Interviewer: The target is a LysM peptidoglycan-binding domain-containing protein from Bacillota, possibly just one domain of it.

Target sequence: MEYLIYRVRKGENAEDVARKTGVAARRICALNNCREEQIEEGVRLLIAQAEGREYVVRPFDSLSSVARRFNVSEKHILENNALTSPTLFIGQKLYV

Starting antibody Fv, numbered sequentially along each chain: VH: QVQLQESGAEVMKPGASVKISCKATGYNIADYSMEWMKQRPGGGLEYIGEINTEEDYIYYNEKFKGKATFTADTSSNTAYMQLSSLTSEDSAVYYCARDQALPEYWGQGTTLTVSS VL: DIELTQSPATLSVTPGDSVSLSCRASQSVNVKLHWYQQKSHEPPRLLIKYIGQRVSGIPSRFSGSGSGTDFTLSINSVETEDFGMYFCGQFSLRDMTFGGGTKLEIK

Co-folded model of the target and the binder:
């Protein structure tokens, strides 16, 4: 898992950071253990950059079924996508 | 090569003020935040705060508000920390550090002794 | 505020021993747990970032592990150059906090 630090610039909010980093604001907040309103100038945010091929979660996918499909471990998928829960949502992008 | 050179050791009386310098070489201090840490004898590190001259941004940890004041002179590539109203509790080694992601480049430390 | 509690305070070991240093956070820090080494009269040196990622140039005998609130720095086959203080640190949104340290000493 590759990490970078994004320093929030003056006038930026969570959506601005999400747009600039390509990572959803909810994922950013989960990784940084914060709420979106805490994202303000001077805050340093850890951004987890994904590696590997892109896969869009389909109906009936589970973490285990996706791991088997791509011949990787569930731990690899969780770490590579900065996931704190094994729960997957239809349409969610994963890097495997 | 990034280096941070702090000013020399200081012996001060209670109630005085002191200004510690941190001169950077190998990069422009405007491009990164400068962080400051305190370490008492036998002890753990305490975060004082940071200054970022490009963003015109200064943060002080609550414990050090009113104690520490950060400034910087980009023309001399030097950051400063002033400590006011010194007491024996301020006796410590003070470090500056460059913070891109984590404090990775540290000054050699400035020993401050406050004694009556 | 996030507190980091390190244990034990002191480890006395012989070169060649393997040791584990513990760091416990008062609340989850996710992956933002780092380890520093500090030798006498020197500034801290970053060893391990993000739980288990060794910084370039750090010997492979150093490894980090853990998750949530419980973290471990392991040193396999301690060498004489490894004696000194070890701190865990976490970097929050604006603040940093450090553990009280573990002293690794000979014998």
């Amino acid at each position: 898992m590759e990490y970078l630090i994004y320093r929030v610039r003056k006038g930026e909010n969570a959506e601005d950071v999400a747009r600039k980093t390509g990572v959803a604001a909810r994922r950013i907040c989960a990784l940084n253990n914060c709420r979106e309103e805490q994202i303000e100038e001077g805050v340093r945010l850890l951004i987890a950059q994904a590696e590997g091929r892109e896969y869009v979660v389909r109906p009936f996918d589970s973490l285990s079924s996706v791991a088997r499909r791509f011949n990787v471990s569930e731990k690899h998928i969780l770490e590579n996508n900065a996931l704190t829960s094994p729960t997957l949502f239809i349409g969610q992008k994963l890097y495997v | 090569q990034v280096q941070l050179q702090e000013s020399g050791a200081e012996v001060m009386k209670p109630g005085a003020s002191v200004k510690i310098s941190c001169k950077a070489t190998g990069y422009n201090i405007a491009d990164y935040s400068m962080e400051w840490m305190k370490q008492r004898p036998g002890g753990g590190l305490e975060y004082i705060g940071e200054i970022n001259t490009e963003e015109d941004y200064i943060y002080y940890n609550e414990k050090f508000k009113g104690k520490a004041t950060f400034t910087a002179d980009t023309s001399s590539n030097t950051a400063y920390m002033q400590l006011s109203s010194l007491t024996s509790e301020d006796s410590a080694v003070y470090y500056c550090a460059r913070d891109q992601a984590l404090p990775e480049y540290w000054g050699q430390g400035t020993t401050l002794t406050v004694s009556s | 505020d996030i507190e980091l509690t390190q244990s034990p305070a002191t480890l006395s070991v012989t070169p060649g021993d393997s040791v584990s240093l513990s760091c416990r956070a008062s609340q989850s820090v996710n992956v933002k747990l780092h380890w520093y080494q500090q030798k006498s009269h020197e500034p801290p040196r970053l060893l391990i970032k993000y739980i288990g990622q060794r910084v370039s140039g750090i010997p492979s005998r150093f490894s980090g592990s853990g998750s949530g609130t419980d973290f471990t720095l392991s040193i396999n086959s301690v060498e004489t150059e490894d004696f000194g203080m070890y701190f865990c640190g976490q970097f929050s949104l604006r603040d940093m906090t450090f553990g009280g340290g573990t002293k690794l000493e000979i014998k």

Designer: All structures and binding effects discussed here are computed predictions, and none is a measurement.

Interviewer: With H: and L: marking the antibody's heavy and light chains, and target residues left unprefixed, the first trial is H:S33->L + H:E55->K. How does it fare?

Designer: It is predicted to bind worse than the parent, meaning the best design so far. H:S33 in CDR-H1 hydrogen-bonds to R7, and H:E55 in CDR-H2 forms a salt bridge with R9. The variant has no reliable pose, but leucine lacks the hydroxyl and lysine brings positive charge toward an arginine, so either could hurt.

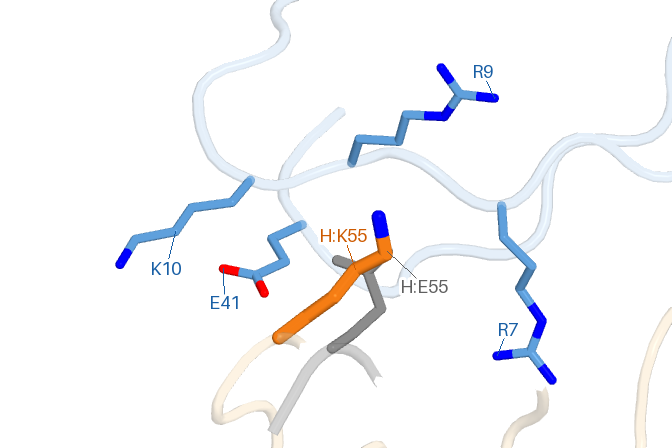
H:E55->K is shown near R7, R9, K10 and E41, with the old side chain gray, the new one orange and target residues blue. Throughout, dashed lines are the polar contacts of just the one model drawn; the text goes by what most predictions agree on, which may be fewer bonds.

Interviewer: What about H:Y57->K + H:D99->S?

Designer: That is a large predicted loss. The ring of H:Y57, in CDR-H2, rests against R7, E41 and G42, while H:D99 in CDR-H3 has no persistent target contact. The new complex is too uncertain to read, though a flexible, positive lysine seems a poor substitute for a flat ring beside R7.

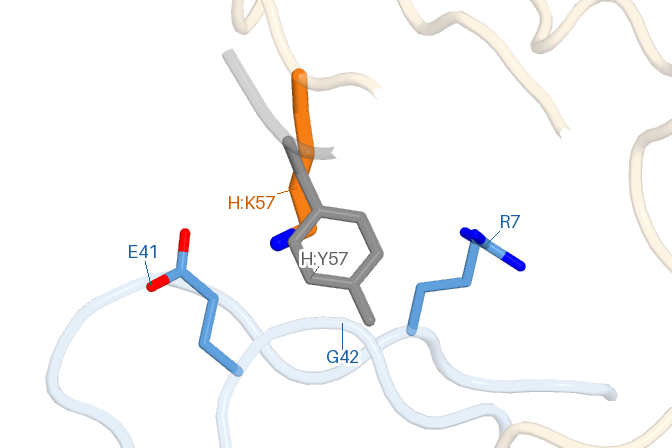
H:Y57->K is shown with R7, E41 and G42.

Interviewer: And H:A101->S + L:L93->R?

Designer: The calculation strongly disfavors it. H:A101 in CDR-H3 touches I5. L:L93 in CDR-L3 lies against C34, Q38 and V43, and its backbone hydrogen-bonds to that of R44. Both edits put polar groups at hydrophobic contacts, and the arginine might also repel R44, but no dependable pose is available to check this.

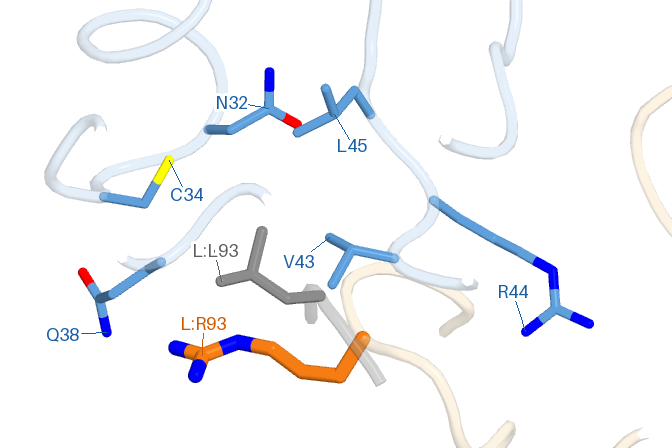
L:L93->R is shown with C34, Q38, V43 and R44.

Interviewer: How does H:E55->N + L:V31->F do?

Designer: It is predicted to be harmful. Asparagine gives up the charge that pairs with R9. L:V31 in CDR-L1 sits against Y3, where phenylalanine may be too bulky. With the variant's placement unresolved, both explanations remain guesses.

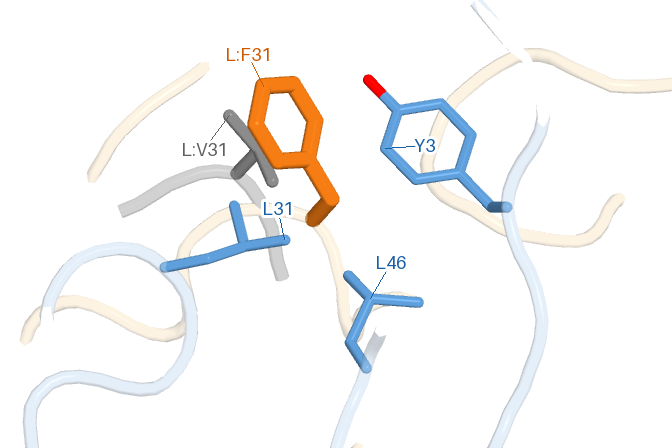
L:V31->F is shown with Y3, L31 and L46.

Interviewer: Next is H:D99->R + L:Y50->R.

Designer: This pair is predicted to bind worse. L:Y50 in CDR-L2 covers Y3 and L46, a largely hydrophobic surface that probably suits a ring better than a charge. Reversing the charge of H:D99 could also disturb its loop. The prediction settles on no clear arrangement.

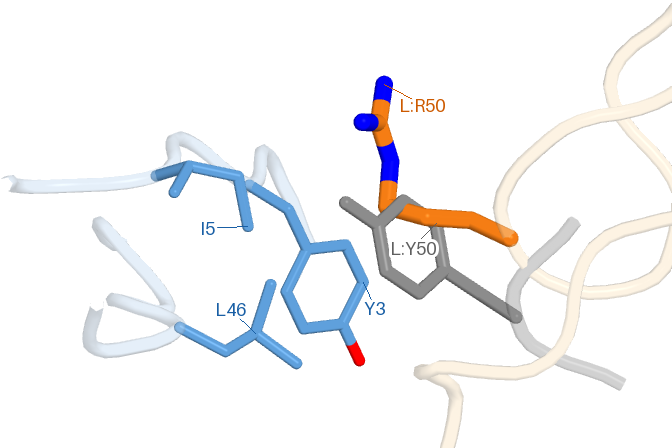
L:Y50->R is shown with Y3, I5 and L46.

Interviewer: What happens with H:N52->D + L:K32->N?

Designer: It is predicted to be harmless, about level with the parent, which stays. In CDR-H2, H:N52 leans on R7, whereas the aspartate only grazes R9. In CDR-L1, L:K32 lies against L46, whereas the shorter asparagine just brushes I5 and L46. Elsewhere, H:E55 gains hydrogen bonds with K10, L:N30 reaches L46, and L:L93 loses touch with Q38. These shifts may roughly cancel.

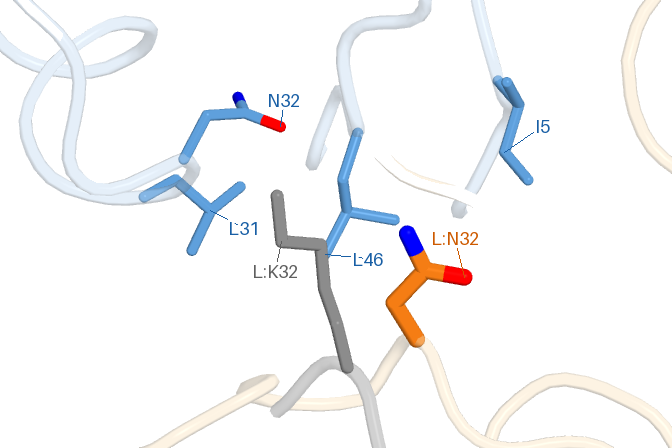
L:K32->N is shown with I5, L31, N32 and L46.

Interviewer: What does L:S92->G + L:L93->T give?

Designer: A large predicted loss, with no trustworthy pose. L:S92 makes only slight contact with R44, but glycine there could loosen CDR-L3. Threonine branches close to the backbone and might disturb the hydrogen bond that L:L93 makes to R44.

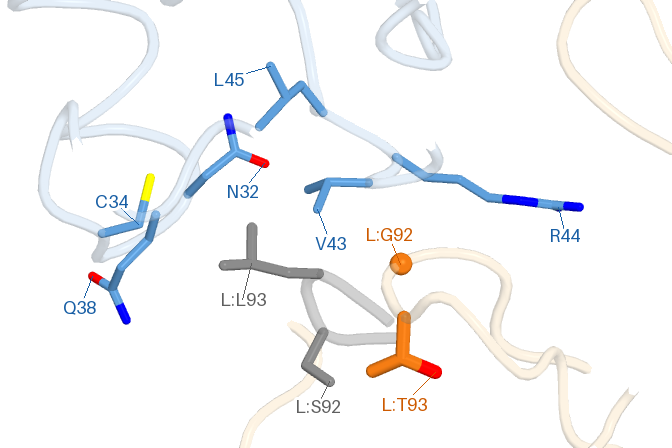
L:S92->G + L:L93->T is shown with C34, Q38, V43 and R44.

Interviewer: And H:Y57->L + L:L93->A?

Designer: It is predicted to bind much worse. The edits remove the ring lying over R7, E41 and G42 and trim the side chain that meets C34, Q38 and V43. Leucine may not replace a flat aromatic face, but the modelled complex is too doubtful to apportion blame.

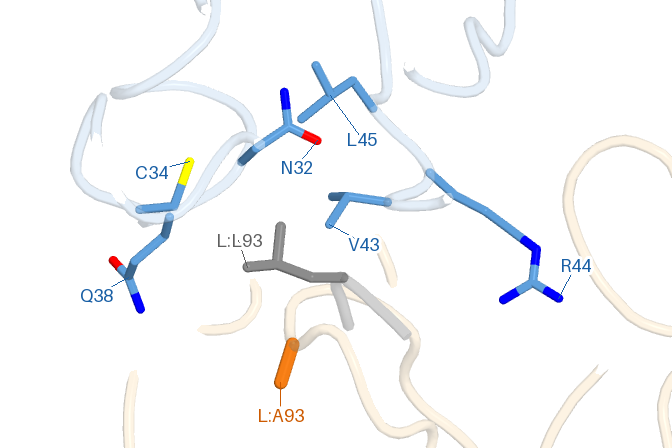
L:L93->A is shown with C34, Q38, V43 and R44.

Interviewer: How about L:V31->L + L:L93->G?

Designer: That combination is strongly disfavored by the calculation. Leucine changes the shape presented to Y3, while glycine removes the side chain beside V43 and makes the loop more flexible. No convincing pose emerges, so the contacts cannot say which change matters.

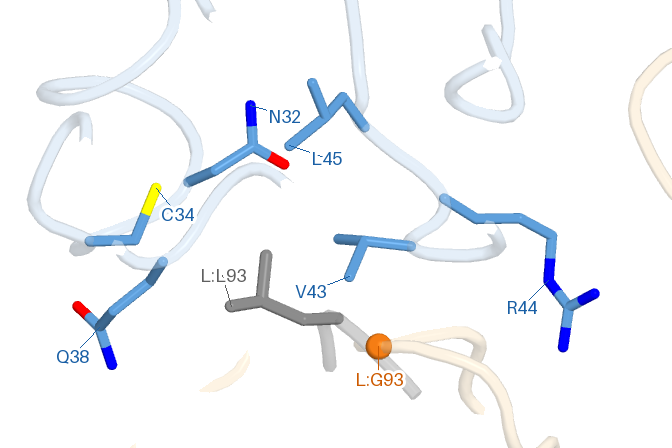
L:L93->G is shown with C34, Q38, V43 and R44.

Interviewer: Then comes H:N52->D + H:Y57->K.

Designer: The predicted loss is large, and the binding geometry is unclear. Both original residues touch R7. Since H:N52->D is tolerated alongside L:K32->N, and every pair replacing H:Y57 fares badly, I suspect the missing tyrosine, although it is never changed alone.

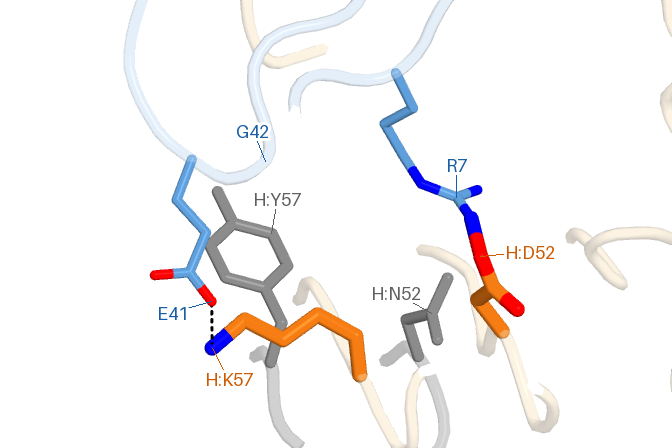
H:N52->D + H:Y57->K is shown with R7, E41 and G42.

Interviewer: What is the outcome for L:N30->I + L:L93->N?

Designer: It is predicted to be very harmful. L:N30 in CDR-L1 touches L31 and hydrogen-bonds to the backbone of A30 and L31, bonds an isoleucine side chain cannot make. The other edit sets a polar amide beside C34 and V43. Where the variant would sit is uncertain.

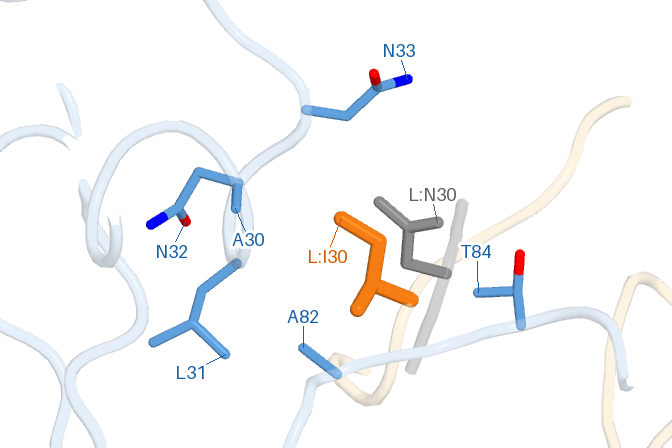
L:N30->I is shown with A30, L31, N32 and N33.

Interviewer: And H:S33->T + L:L93->W?

Designer: The calculation disfavors it. Threonine keeps a hydroxyl that could bond to R7 but adds a methyl group, and tryptophan needs much more room near C34, Q38 and V43. Crowding is plausible, though there is no firm pose to show it.

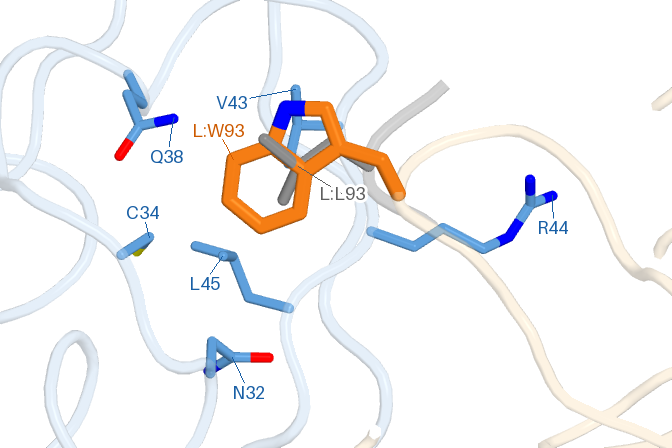
L:L93->W is shown with C34, Q38, V43 and R44.

Interviewer: What about H:D99->R + L:R94->Y?

Designer: That gives a predicted loss. L:R94 in CDR-L3 forms a salt bridge with E40, hydrogen-bonds to the backbone of E41 and rests on V43. Tyrosine cannot supply the charge. However, H:D99->R also appears in an earlier losing pair, and this complex is poorly defined, so either edit may contribute.

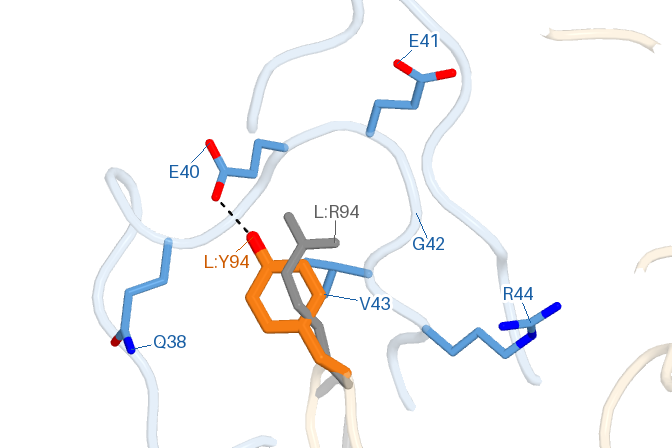
L:R94->Y is shown with E40, E41, V43 and R44.

Interviewer: How does L:K32->N + L:L93->G come out?

Designer: It is predicted to bind better, and both edits enter the parent. L:N32 only skims I5 and L46, but L:N30 and L:V31 now both lie against L46. L:G93 gives up the leucine's packing, keeps the backbone pairing with R44 and adds another hydrogen bond to it from its own backbone. H:E55 gains a salt bridge with R7. In exchange, the H:E35 salt bridge to R44, the H:A101 packing on I5 and the L:S28 hydrogen bond to N33 are lost.

Interviewer: Haven't both edits appeared before?

Designer: Yes, the asparagine in a neutral pair and the glycine in a strongly disfavored one with L:V31->L. Their effects seem to depend on their partners. Perhaps shrinking both side chains lets the light chain settle differently, provided L:V31 remains.

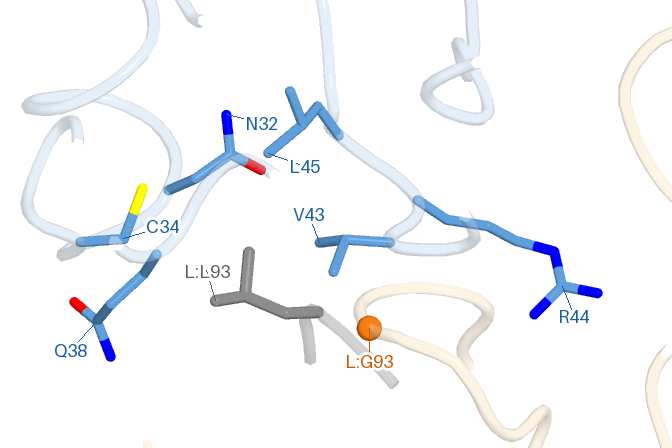
L:L93->G is shown with C34, Q38, V43 and R44.

Interviewer: On that parent, what does H:E55->D + H:A101->D do?

Designer: It yields a predicted gain, and both edits are carried forward. H:D55 keeps the glutamate's salt bridges to R7 and R9 and its packing on R9, with a shorter side chain that may cost less to hold still. H:A101 hardly reaches I5 in the parent, whereas H:D101 sits against L4. H:S33 loses its hydrogen bond to R7. Extra negative charge may suit this arginine-rich face, but the contacts do not clearly explain the gain or single out either edit.

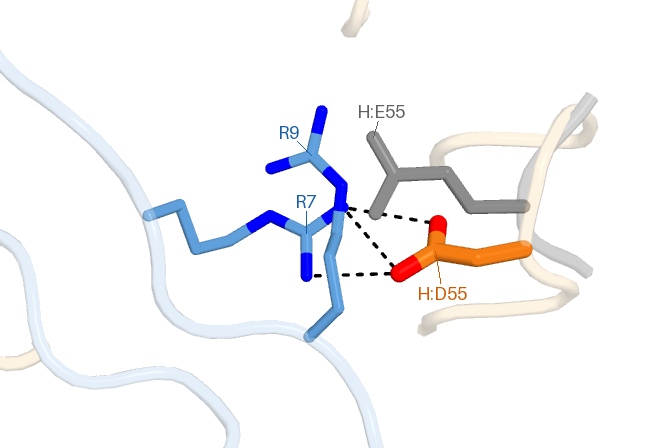
H:E55->D is shown with R7 and R9.

Interviewer: And H:D101->F + L:Y50->S?

Designer: It is predicted to bind far worse, so the parent stands. H:F101 still touches L4. In the parent, L:Y50 spreads across Y3, L4, I5 and L46 and hydrogen-bonds to the backbone of I5, while serine retains only a faint contact with Y3. L:N30 also comes away from L46. Losing the tyrosine is the likelier cause, though removing the aspartate's charge could matter too.

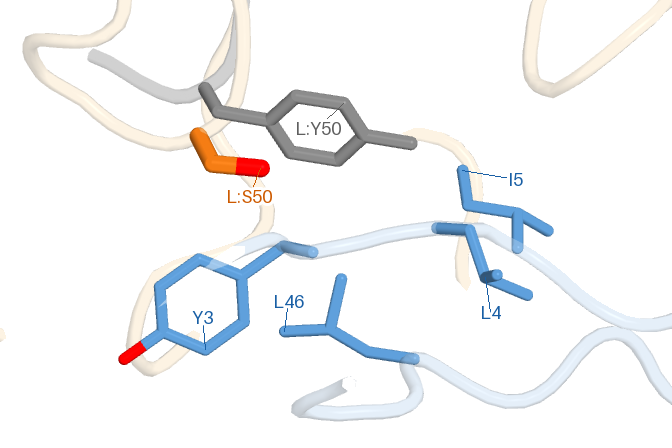
L:Y50->S is shown with Y3, L4, I5 and L46.

Interviewer: Which design is best overall?

Designer: The one carrying H:E55->D + H:A101->D + L:K32->N + L:L93->G. It is predicted to bind much better than the starting antibody, with moderate confidence in the modelled interface.

Final sequence: VH: QVQLQESGAEVMKPGASVKISCKATGYNIADYSMEWMKQRPGGGLEYIGEINTEDDYIYYNEKFKGKATFTADTSSNTAYMQLSSLTSEDSAVYYCARDQDLPEYWGQGTTLTVSS VL: DIELTQSPATLSVTPGDSVSLSCRASQSVNVNLHWYQQKSHEPPRLLIKYIGQRVSGIPSRFSGSGSGTDFTLSINSVETEDFGMYFCGQFSGRDMTFGGGTKLEIK

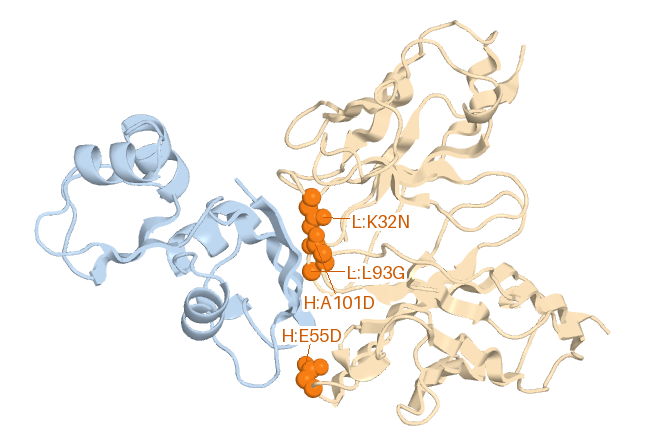
The whole final complex is shown with the target pale blue, the binder pale orange and the side chains that differ from the start as orange spheres.

Interviewer: What does this target want from a binder?

Designer: The predictions favor acidic side chains facing its arginines: H:E50 for R7 and R44, H:E54 for R9, and H:D55 for R7 and R9. Framework residue H:Y47 also hydrogen-bonds to R44, and L:M96 lies against it. A positive charge fits at L:R94, opposite E40.

They also favor tyrosine at H:Y57, over R7, E41 and G42, and at L:Y50, over Y3, L4, I5 and L46. Around that hydrophobic patch, L:N30 meets L31 and L46, L:V31 meets Y3 and L46, L:F91 meets I5, and H:D101 meets L4. L:G93 binds R44 through its backbone and is favored together with L:N32.

The pairs to avoid are those that replace either tyrosine, remove the charge of H:D55 or L:R94, enlarge L:V31, or put a bulky or polar side chain in place of L:G93. Since every trial changes two residues, these preferences for single positions remain inferences.